# A Minibinder for an NlpC/P60 Domain, Mutation by Mutation

The target is an NlpC/P60 domain-containing protein from Bacteroidota, and the binder is an 81-residue minibinder.

Target sequence: MLIKLSSFAFLLLFSSNCFQANNYVPEAVTVIEADLDSICRTEVISFAKDYLGTTYKYAGISPAKGFDCSGFVHYVYKNFDIDLPRGSKEYKFLGAALEPEEFKVGDILVFYGYKDKKQIGHVGIICEANGMKSKFIHSSSGKAYGVTISDLDSEHYSRRFYKCIDVIQERK

Starting binder sequence: SALENMSPGELVDYFKLQYLKEQLEAVGGENLSEETRIMVAEAADLRDRLAAGDTDDIPDRAIDDFIQDMQAALDELRAQQ

Predicted complex (target, then binder):
Amino acid sequence: MLIKLSSFAFLLLFSSNCFQANNYVPEAVTVIEADLDSICRTEVISFAKDYLGTTYKYAGISPAKGFDCSGFVHYVYKNFDIDLPRGSKEYKFLGAALEPEEFKVGDILVFYGYKDKKQIGHVGIICEANGMKSKFIHSSSGKAYGVTISDLDSEHYSRRFYKCIDVIQERK
Amino acid sequence: SALENMSPGELVDYFKLQYLKEQLEAVGGENLSEETRIMVAEAADLRDRLAAGDTDDIPDRAIDDFIQDMQAALDELRAQQ
Repeated sequence: MLIKLSSFAFLLLFSSNCFQANNYVPEAVTVIEADLDSICRTEVISFAKDYLGTTYKYAGISPAKGFDCSGFVHYVYKNFDIDLPRGSKEYKFLGAALEPEEFKVGDILVFYGYKDKKQIGHVGIICEANGMKSKFIHSSSGKAYGVTISDLDSEHYSRRFYKCIDVIQERK
Repeated sequence: SALENMSPGELVDYFKLQYLKEQLEAVGGENLSEETRIMVAEAADLRDRLAAGDTDDIPDRAIDDFIQDMQAALDELRAQQ
């Protein structure tokens, strides 16, 4: 774990955009990059939480009109220059499924439809990572009828769980 | 799924979506805003989902809200004519 400092090249290549080069990395830069990844994930959730209570709207992709589930995820990550699918169904084959021990703040939870486990019907963003006991922020068409925080281990969401994906690291 | 498998409420929504989509296209022509063009595309998708029985995570009130937004957009376009 010996890391040499080559700070200026990594600082220039590693602007505030939540992305990191995976080439040779000095020890101090590796620590900085891990801290920046955590700060980036914290910034994503801080931004997402600004929209708590925004109304649900079918096909909605803006805070002015409201969000559907994938519209909210798309809107949040677009602010960080990460282009995610507009529709929840497109998540079925996006990314590699994480094990619960790998879940991080900012990861996308992907769920089957409420009635039909053949199709993807819902998505959300982990805001408190704790494996299958994680909390996530999402635009819900349920009682909240808008952007809210829910528990992954609730009966409703745990039975629908399909996968969790890391869209921040995989943007490289 | 054929239209015959839809509930009366689903059929009403299906035809409202089709009508409003067609009216927005006809009245707006090539000058539809990007927002309205997206609305027209999403209306076609929702209509097709209704016919396929694929509205699992879309409650009736969200469909009704979307239809109201389409009607408001159409009323605004007509007022500009």

## The site

NlpC/P60 domains are best known as enzymes that cut bacterial cell wall peptides. The target surface used here mixes aromatic residues (Y56, Y58, Y114, Y145), small or apolar ones (A59, I61) and several positive charges (K57, K65, K89, K115, R160). The binder meets it with helix 2, helix 3 and the loop between them.

Every structure and every outcome below is a prediction model's reading of the interface; nothing was measured in a laboratory. Each round altered the parent, meaning the best design so far, and a variant became the new parent only if it scored above the old one.

## Round 1: D64K and D65E

Both positions lie in helix 3. In the parent, D64 had no steady contact with the target, while D65 hydrogen-bonded to target Y145.

Together the mutations were predicted to improve binding, and both were carried forward. E65 kept the hydrogen bond and also lay against the Y145 ring, while K64 still touched nothing. The longer acid probably covers the tyrosine better, though the share due to D64K is unknown.

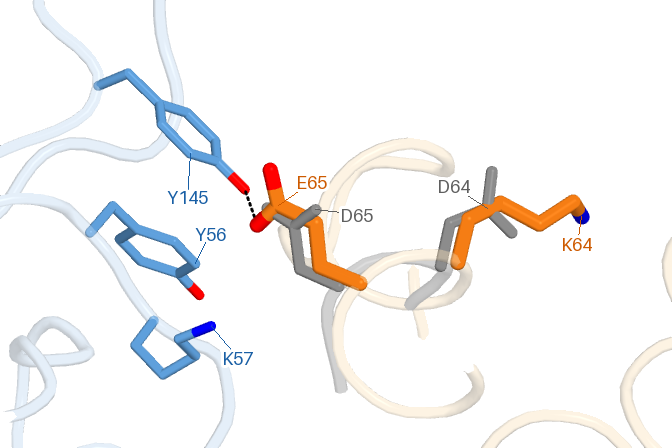
Close-up of D65E and D64K near target residues Y56, K57 and Y145, with the old side chains gray, the new ones orange and the target blue. These views use one predicted model apiece and draw its polar contacts as dashes; the text goes by what most predictions agree on, which may be fewer bonds.

## Round 2: E42A, A62F and E65Q

In helix 2, E42 made a hydrogen bond from its own backbone to Y58 and rested on A59. In helix 3, A62 sat against Y56, and E65 held Y145.

The predicted effect was strongly negative, and the parent stayed. The variant had no reliable placement on the target, so its contacts cannot be read. Phenylalanine is far larger than alanine and may not fit at 62, but the three mutations were never separated.

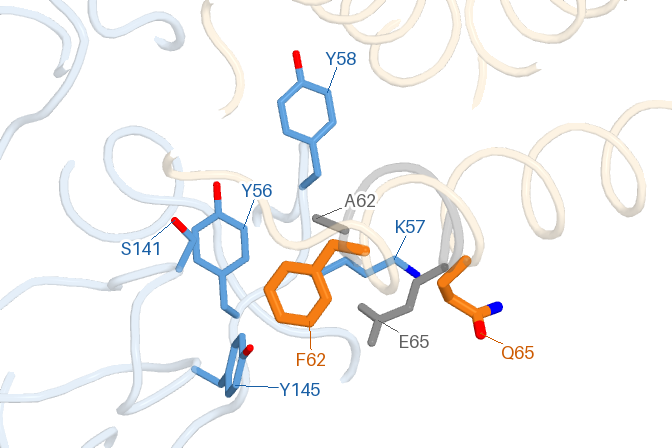
Close-up of A62F and E65Q with target residues Y56, K57, Y58, S141 and Y145.

## Round 3: D54E, D56N and A62V

Two of these residues belong to the loop. D54 formed a salt bridge with K89, and the side chain of D56 hydrogen-bonded to the backbone of Y114, K115 and D116. A62 again lay on Y56.

This variant scored below the parent and was dropped. E54 lost K89 and only grazed Q119, and N56 kept contact with K115 alone. V62 touched more than alanine had, reaching Y56, Y58 and Y145. Elsewhere, D45 lost its hydrogen bond to Y58, and D57 lost its backbone bond to S141. The combined loss of polar contacts probably outweighed the extra apolar ones.

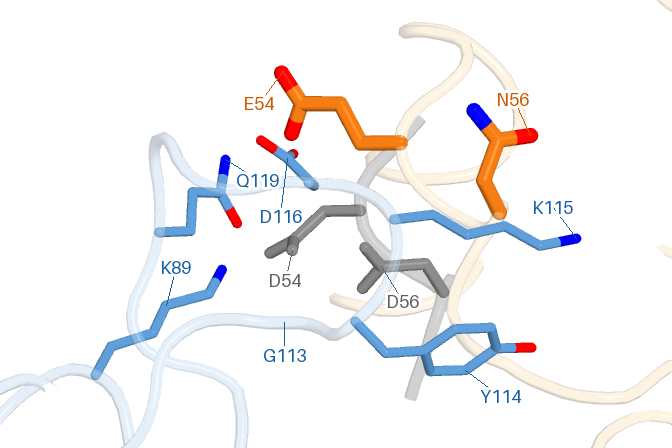
Close-up of D56N and D54E with target residues K89, G113, Y114, K115, D116 and Q119.

## Round 4: P59T and R61D

P59, at the end of the loop, packed on S141. R61, at the start of helix 3, lay along Y145.

The pair was predicted to destabilize the complex severely, so the parent was kept. No dependable pose emerged from which to read new contacts. Aspartate is much shorter than arginine and likely covers less of the Y145 ring; what P59T contributed is unclear.

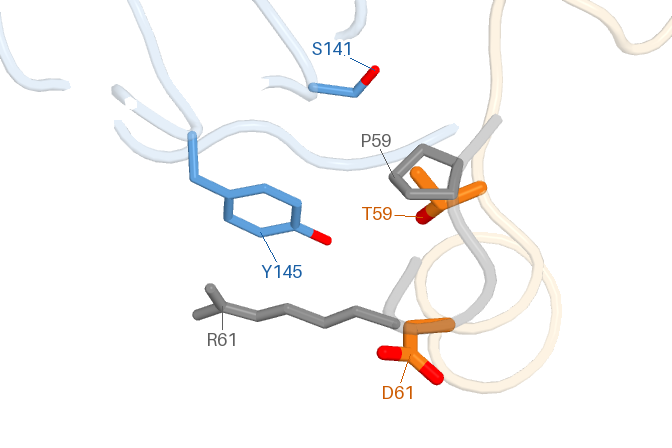
Close-up of P59T and R61D with target residues S141 and Y145.

## Round 5: I38V, E42G and D48E

All three sit in helix 2. I38 and D48 had no steady contact, while E42 offered its backbone hydrogen bond to Y58 and its packing on A59.

The variant scored above the parent, and all three mutations were carried forward. V38 now packed on I61. G42 gave up A59 but kept the bond to Y58, as might be expected of a bond that needs no side chain. E48 touched nothing, yet L46 gained a backbone hydrogen bond to Y58, and E35 and D69 packed on K65 and K57.

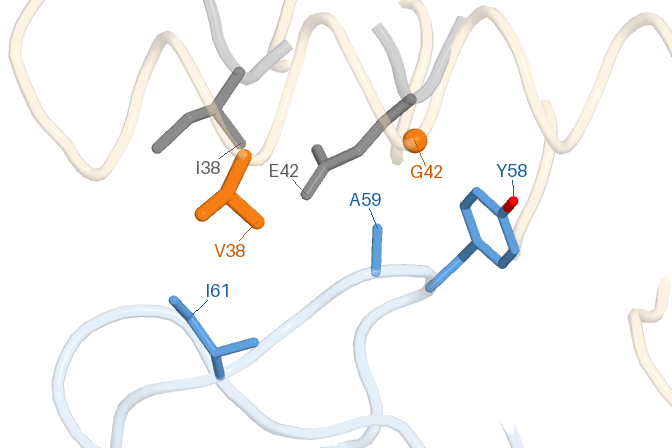
Close-up of E42G and I38V with target residues Y58, A59 and I61.

## Round 6: R61F and E65K

Both helix 3 residues met Y145 in the parent: R61 by packing, E65 by packing and a hydrogen bond.

The predicted effect was close to neutral, and the parent was retained. F61 still packed on Y145, but K65 lost touch with it. D45 and E48 gained salt bridges with K89, and R49 a hydrogen bond to S88, while D54 lost K89 and D56 lost its bonds to the backbone of Y114 and D116. Gains and losses seem roughly to have cancelled.

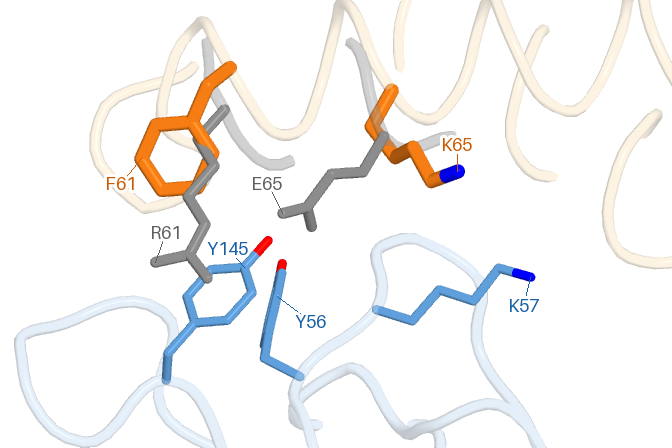
Close-up of E65K and R61F with target residues Y56, K57 and Y145.

## Round 7: G42E, A62Q and E65Y

G42 held Y58 through its backbone. A62 packed on Y56 and made a backbone hydrogen bond to Y145, which E65 also contacted.

Predicted binding was heavily impaired, and the mutations were discarded. The binder's position was too uncertain for contacts to be compared. Glutamine is both bulkier and more polar than alanine, which may suit a spot between two tyrosines poorly, but any of the three changes could be to blame.

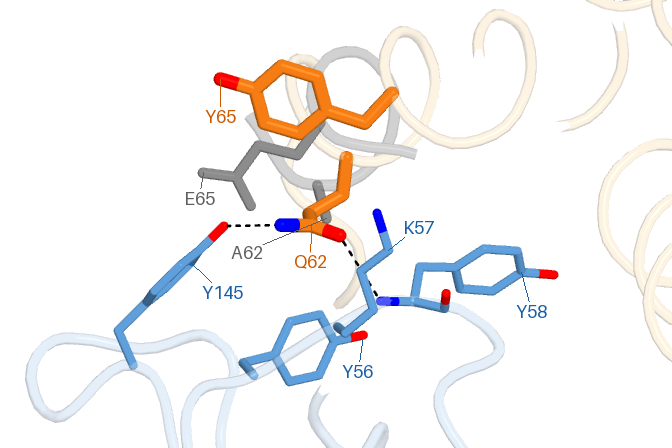
Close-up of A62Q and E65Y with target residues Y56, K57, Y58 and Y145.

## Round 8: E35D, D45H, I58L and P59W

E35 paired with K65 through a salt bridge, and D45 hydrogen-bonded to Y58. In the loop, I58 packed on Y58 and P59 on S141.

This combination scored far below the parent, which remained in place. Again the model did not settle on a pose. D35 is shorter than glutamate and may reach K65 less well, but four simultaneous changes leave the cause open.

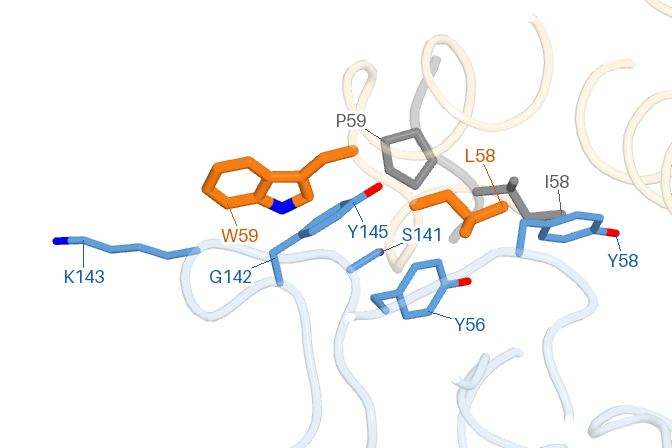
Close-up of P59W and I58L with target residues Y56, Y58, S141, G142, K143 and Y145.

## Round 9: G42E, F66L and D69E

Here G42 supplied its backbone bond to Y58, F66 packed its ring on Y58, and D69 both packed on K57 and formed a salt bridge with it.

The complex was predicted to be strongly destabilized, and the parent stood. E42 touched A59 but lost the backbone bond. L66 had only a marginal contact with Y58, and E69 kept its salt bridge without the packing. V38 also came away from I61. Losing an aromatic ring against Y58 is a likely contributor, alongside the change at 42.

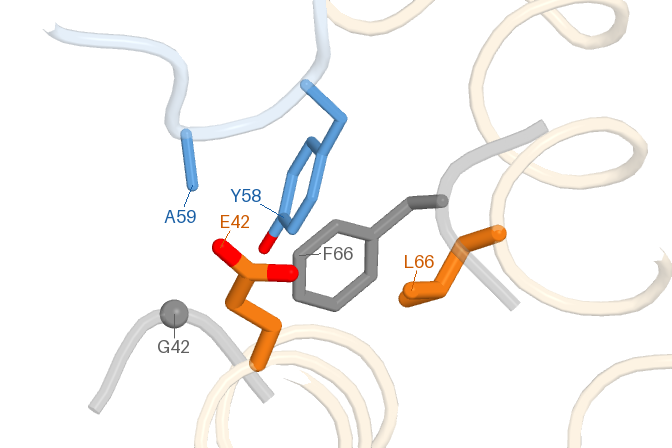
Close-up of G42E and F66L with target residues Y58 and A59.

## Round 10: R61Y and A62I

R61 packed on Y145, while A62 touched Y56 and bonded to Y145 through its backbone.

The variant was predicted to impair binding and was not adopted. Y61 stayed on Y145, and I62 packed on both Y56 and Y145 but lost the backbone bond. D45 and E48 gained salt bridges with K89 and E34 reached I61, whereas D54 lost K89, D56 lost the backbone of D116 and D57 lost G121. These mixed changes do not clearly explain the result; the bulk added at 62 may have disturbed the fit.

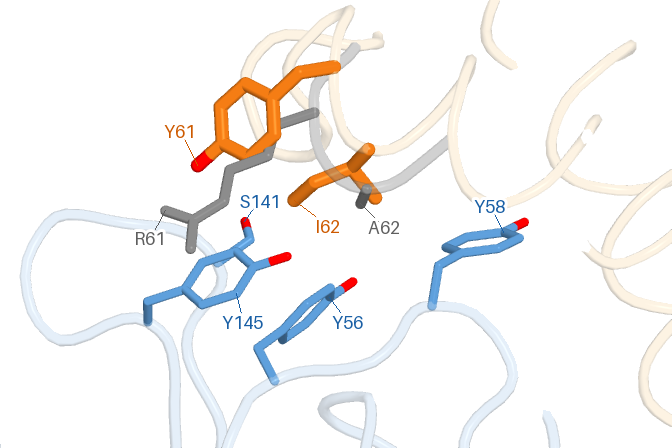
Close-up of A62I and R61Y with target residues Y56, Y58, S141 and Y145.

## Round 11: L3F, N5G, A51P and D54N

L3 and N5, near the start of the chain, and A51, in helix 2, had no steady target contact. D54 held its salt bridge with K89.

The predicted effect was positive, and all four mutations joined the parent. N54 exchanged the salt bridge for a hydrogen bond to D116, plausibly because asparagine lacks the charge that would repel another acid. E34 now packed on I61 and V38 on A59, though L46 lost its backbone bond to Y58. The other three still touched nothing, and their share is unknown.

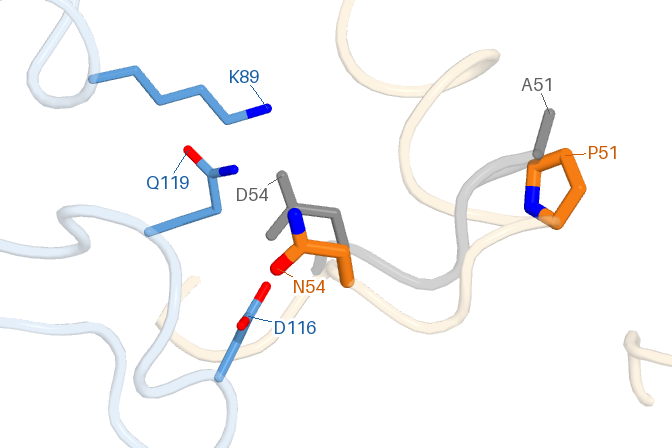
Close-up of D54N and A51P with target residues K89, D116 and Q119.

## Round 12: E34R, P59I and R61K

E34 packed on I61, P59 on S141 and R61 on Y145.

Predicted binding fell sharply, and the parent was kept. With no trustworthy pose, the new contacts are unknown. E34R puts a positive charge in a neighborhood that already holds K65 and R86, which could be unfavorable, but the other two changes may matter as much.

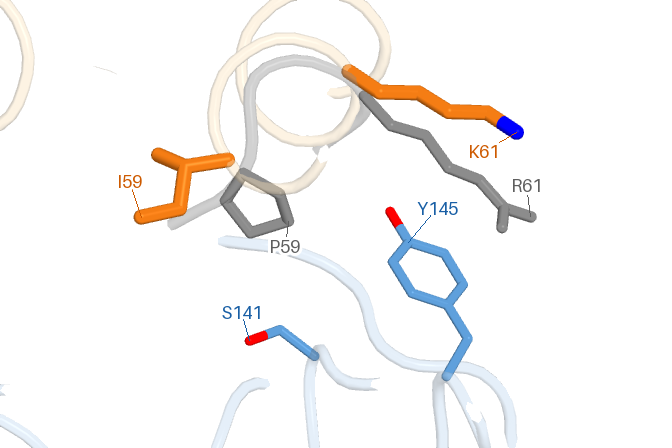
Close-up of P59I and R61K, with the variant laid onto the earlier design's pose, and target residues S141 and Y145.

## Round 13: D13T, E34Y and I67L

D13 in helix 1 and I67 in helix 3 made no steady contact with the target. E34 packed on I61.

The variant was predicted to stabilize the complex relative to the parent, and its three mutations were carried forward. Y34 still packed on I61, now joined by E35. A tyrosine ring probably offers I61 more apolar surface than glutamate does, though the two non-contacting changes may also have helped.

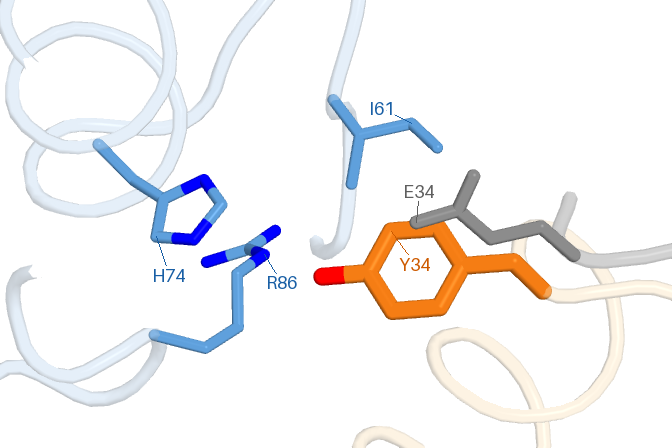
Close-up of E34Y with target residues I61, H74 and R86.

## Round 14: V38F, G42Y, R49E and D57V

V38 packed on A59, I61 and R86, and G42 kept its backbone bond to Y58. R49 sat near K89, a like charge. D57 made a backbone bond to S141 and a salt bridge with R160.

The set scored far below the parent and was rejected. E49 did form a salt bridge with K89, and Y42 packed on Y58 and A59. But F38 barely met R86, Y34 and E35 left I61, and V57 touched only Y114. Valine has no charge to pair with R160, one probable loss among several.

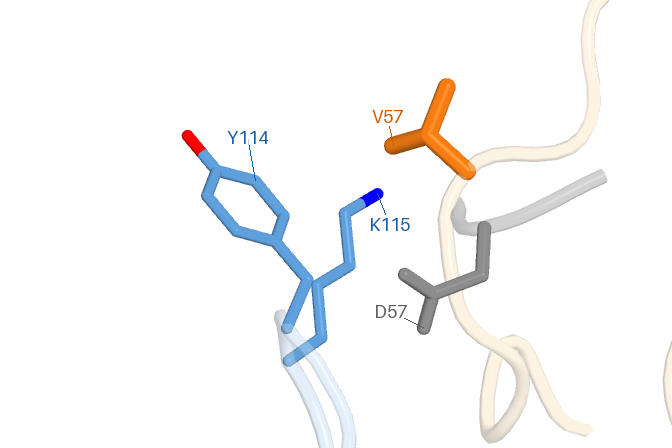
Close-up of D57V, with the old binder laid onto the new pose, and target residues Y114 and K115.

## Round 15: D56A and I58F

The side chain of D56 hydrogen-bonded to the backbone of Y114 and K115 and packed on both. I58 packed on Y58.

The score hardly moved, so the parent was left unchanged. A56 kept only Y114, and F58 stayed on Y58. D45 lost its bond to Y58, but R49 and D57 gained hydrogen bonds to the backbone of I120 and Y114. Those new polar contacts may have made up for the lost ones.

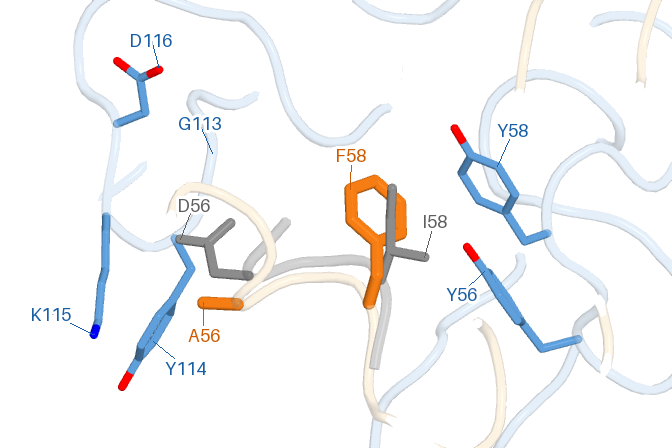
Close-up of D56A and I58F with target residues Y56, Y58, G113, Y114, K115 and D116.

## Round 16: V38F, D45L and N54M

V38 packed on A59, I61 and R86. D45 combined a hydrogen bond to Y58 with a salt bridge to K89, and N54 packed on D116.

The mutations were predicted to impair binding greatly, and none was kept. The variant's pose was unresolved. Leucine can form neither of D45's polar contacts, a plausible part of the loss, but the effects were not isolated.

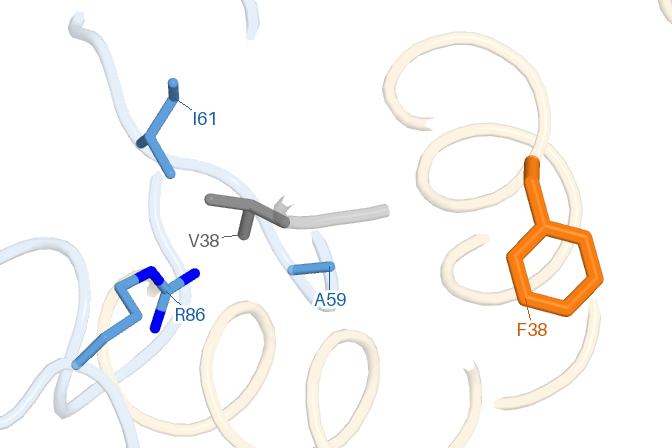
Close-up of V38F, with the variant laid onto the earlier design's pose, and target residues A59, I61 and R86.

## The best design

The parent from round 13 remained the best, with a predicted score far above that of the starting design. It carries the mutations adopted in rounds 1, 5, 11 and 13.

Final binder sequence: SAFEGMSPGELVTYFKLQYLKEQLEAVGGENLSYETRVMVAGAADLRERLPAGNTDDIPDRAIKEFLQDMQAALDELRAQQ

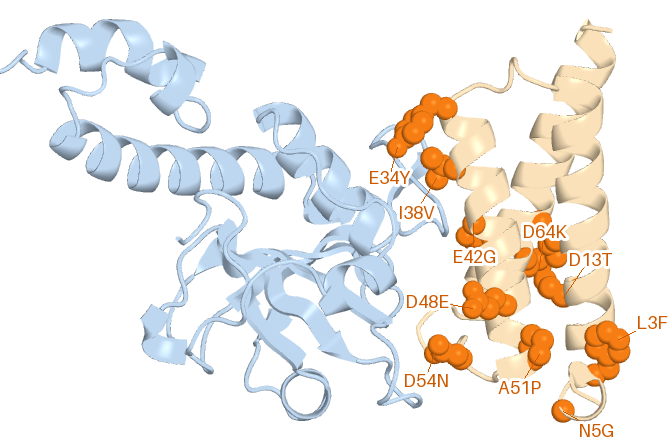
The whole final complex, with the target pale blue, the binder pale orange and the side chains that differ from the start shown as orange spheres.

## What this target wants from a binder

The predictions favor an apolar patch in helix 2 facing I61 and A59: tyrosine at 34 and compact valine at 38. Both variants with phenylalanine at 38 did badly, always in company. Glycine at 42 suits the backbone bond to Y58; glutamate or tyrosine there appeared only in failing combinations.

Acids answer the target's positive charges: E35 to K65, D45 and E48 to K89, D57 to R160 and D69 to K57. At 54, asparagine facing D116 belonged to an improved design. D56 looks more tolerant, since alanine there, alongside I58F, cost little.

On helix 3, the predictions favor small alanine at 62, because every larger residue tried came with a loss. They also favor F66 against Y58 and E65 against Y145. Position 61 needs cover for Y145: arginine was kept, and phenylalanine came close. P59 is best left alone, as all three replacements fell in failing groups.

What to avoid is bulk at 62, lost acids opposite lysine or arginine, and added positive charge near K65 and R86. Most of these lessons come from mutations made together, so they are leads to test singly, not settled rules.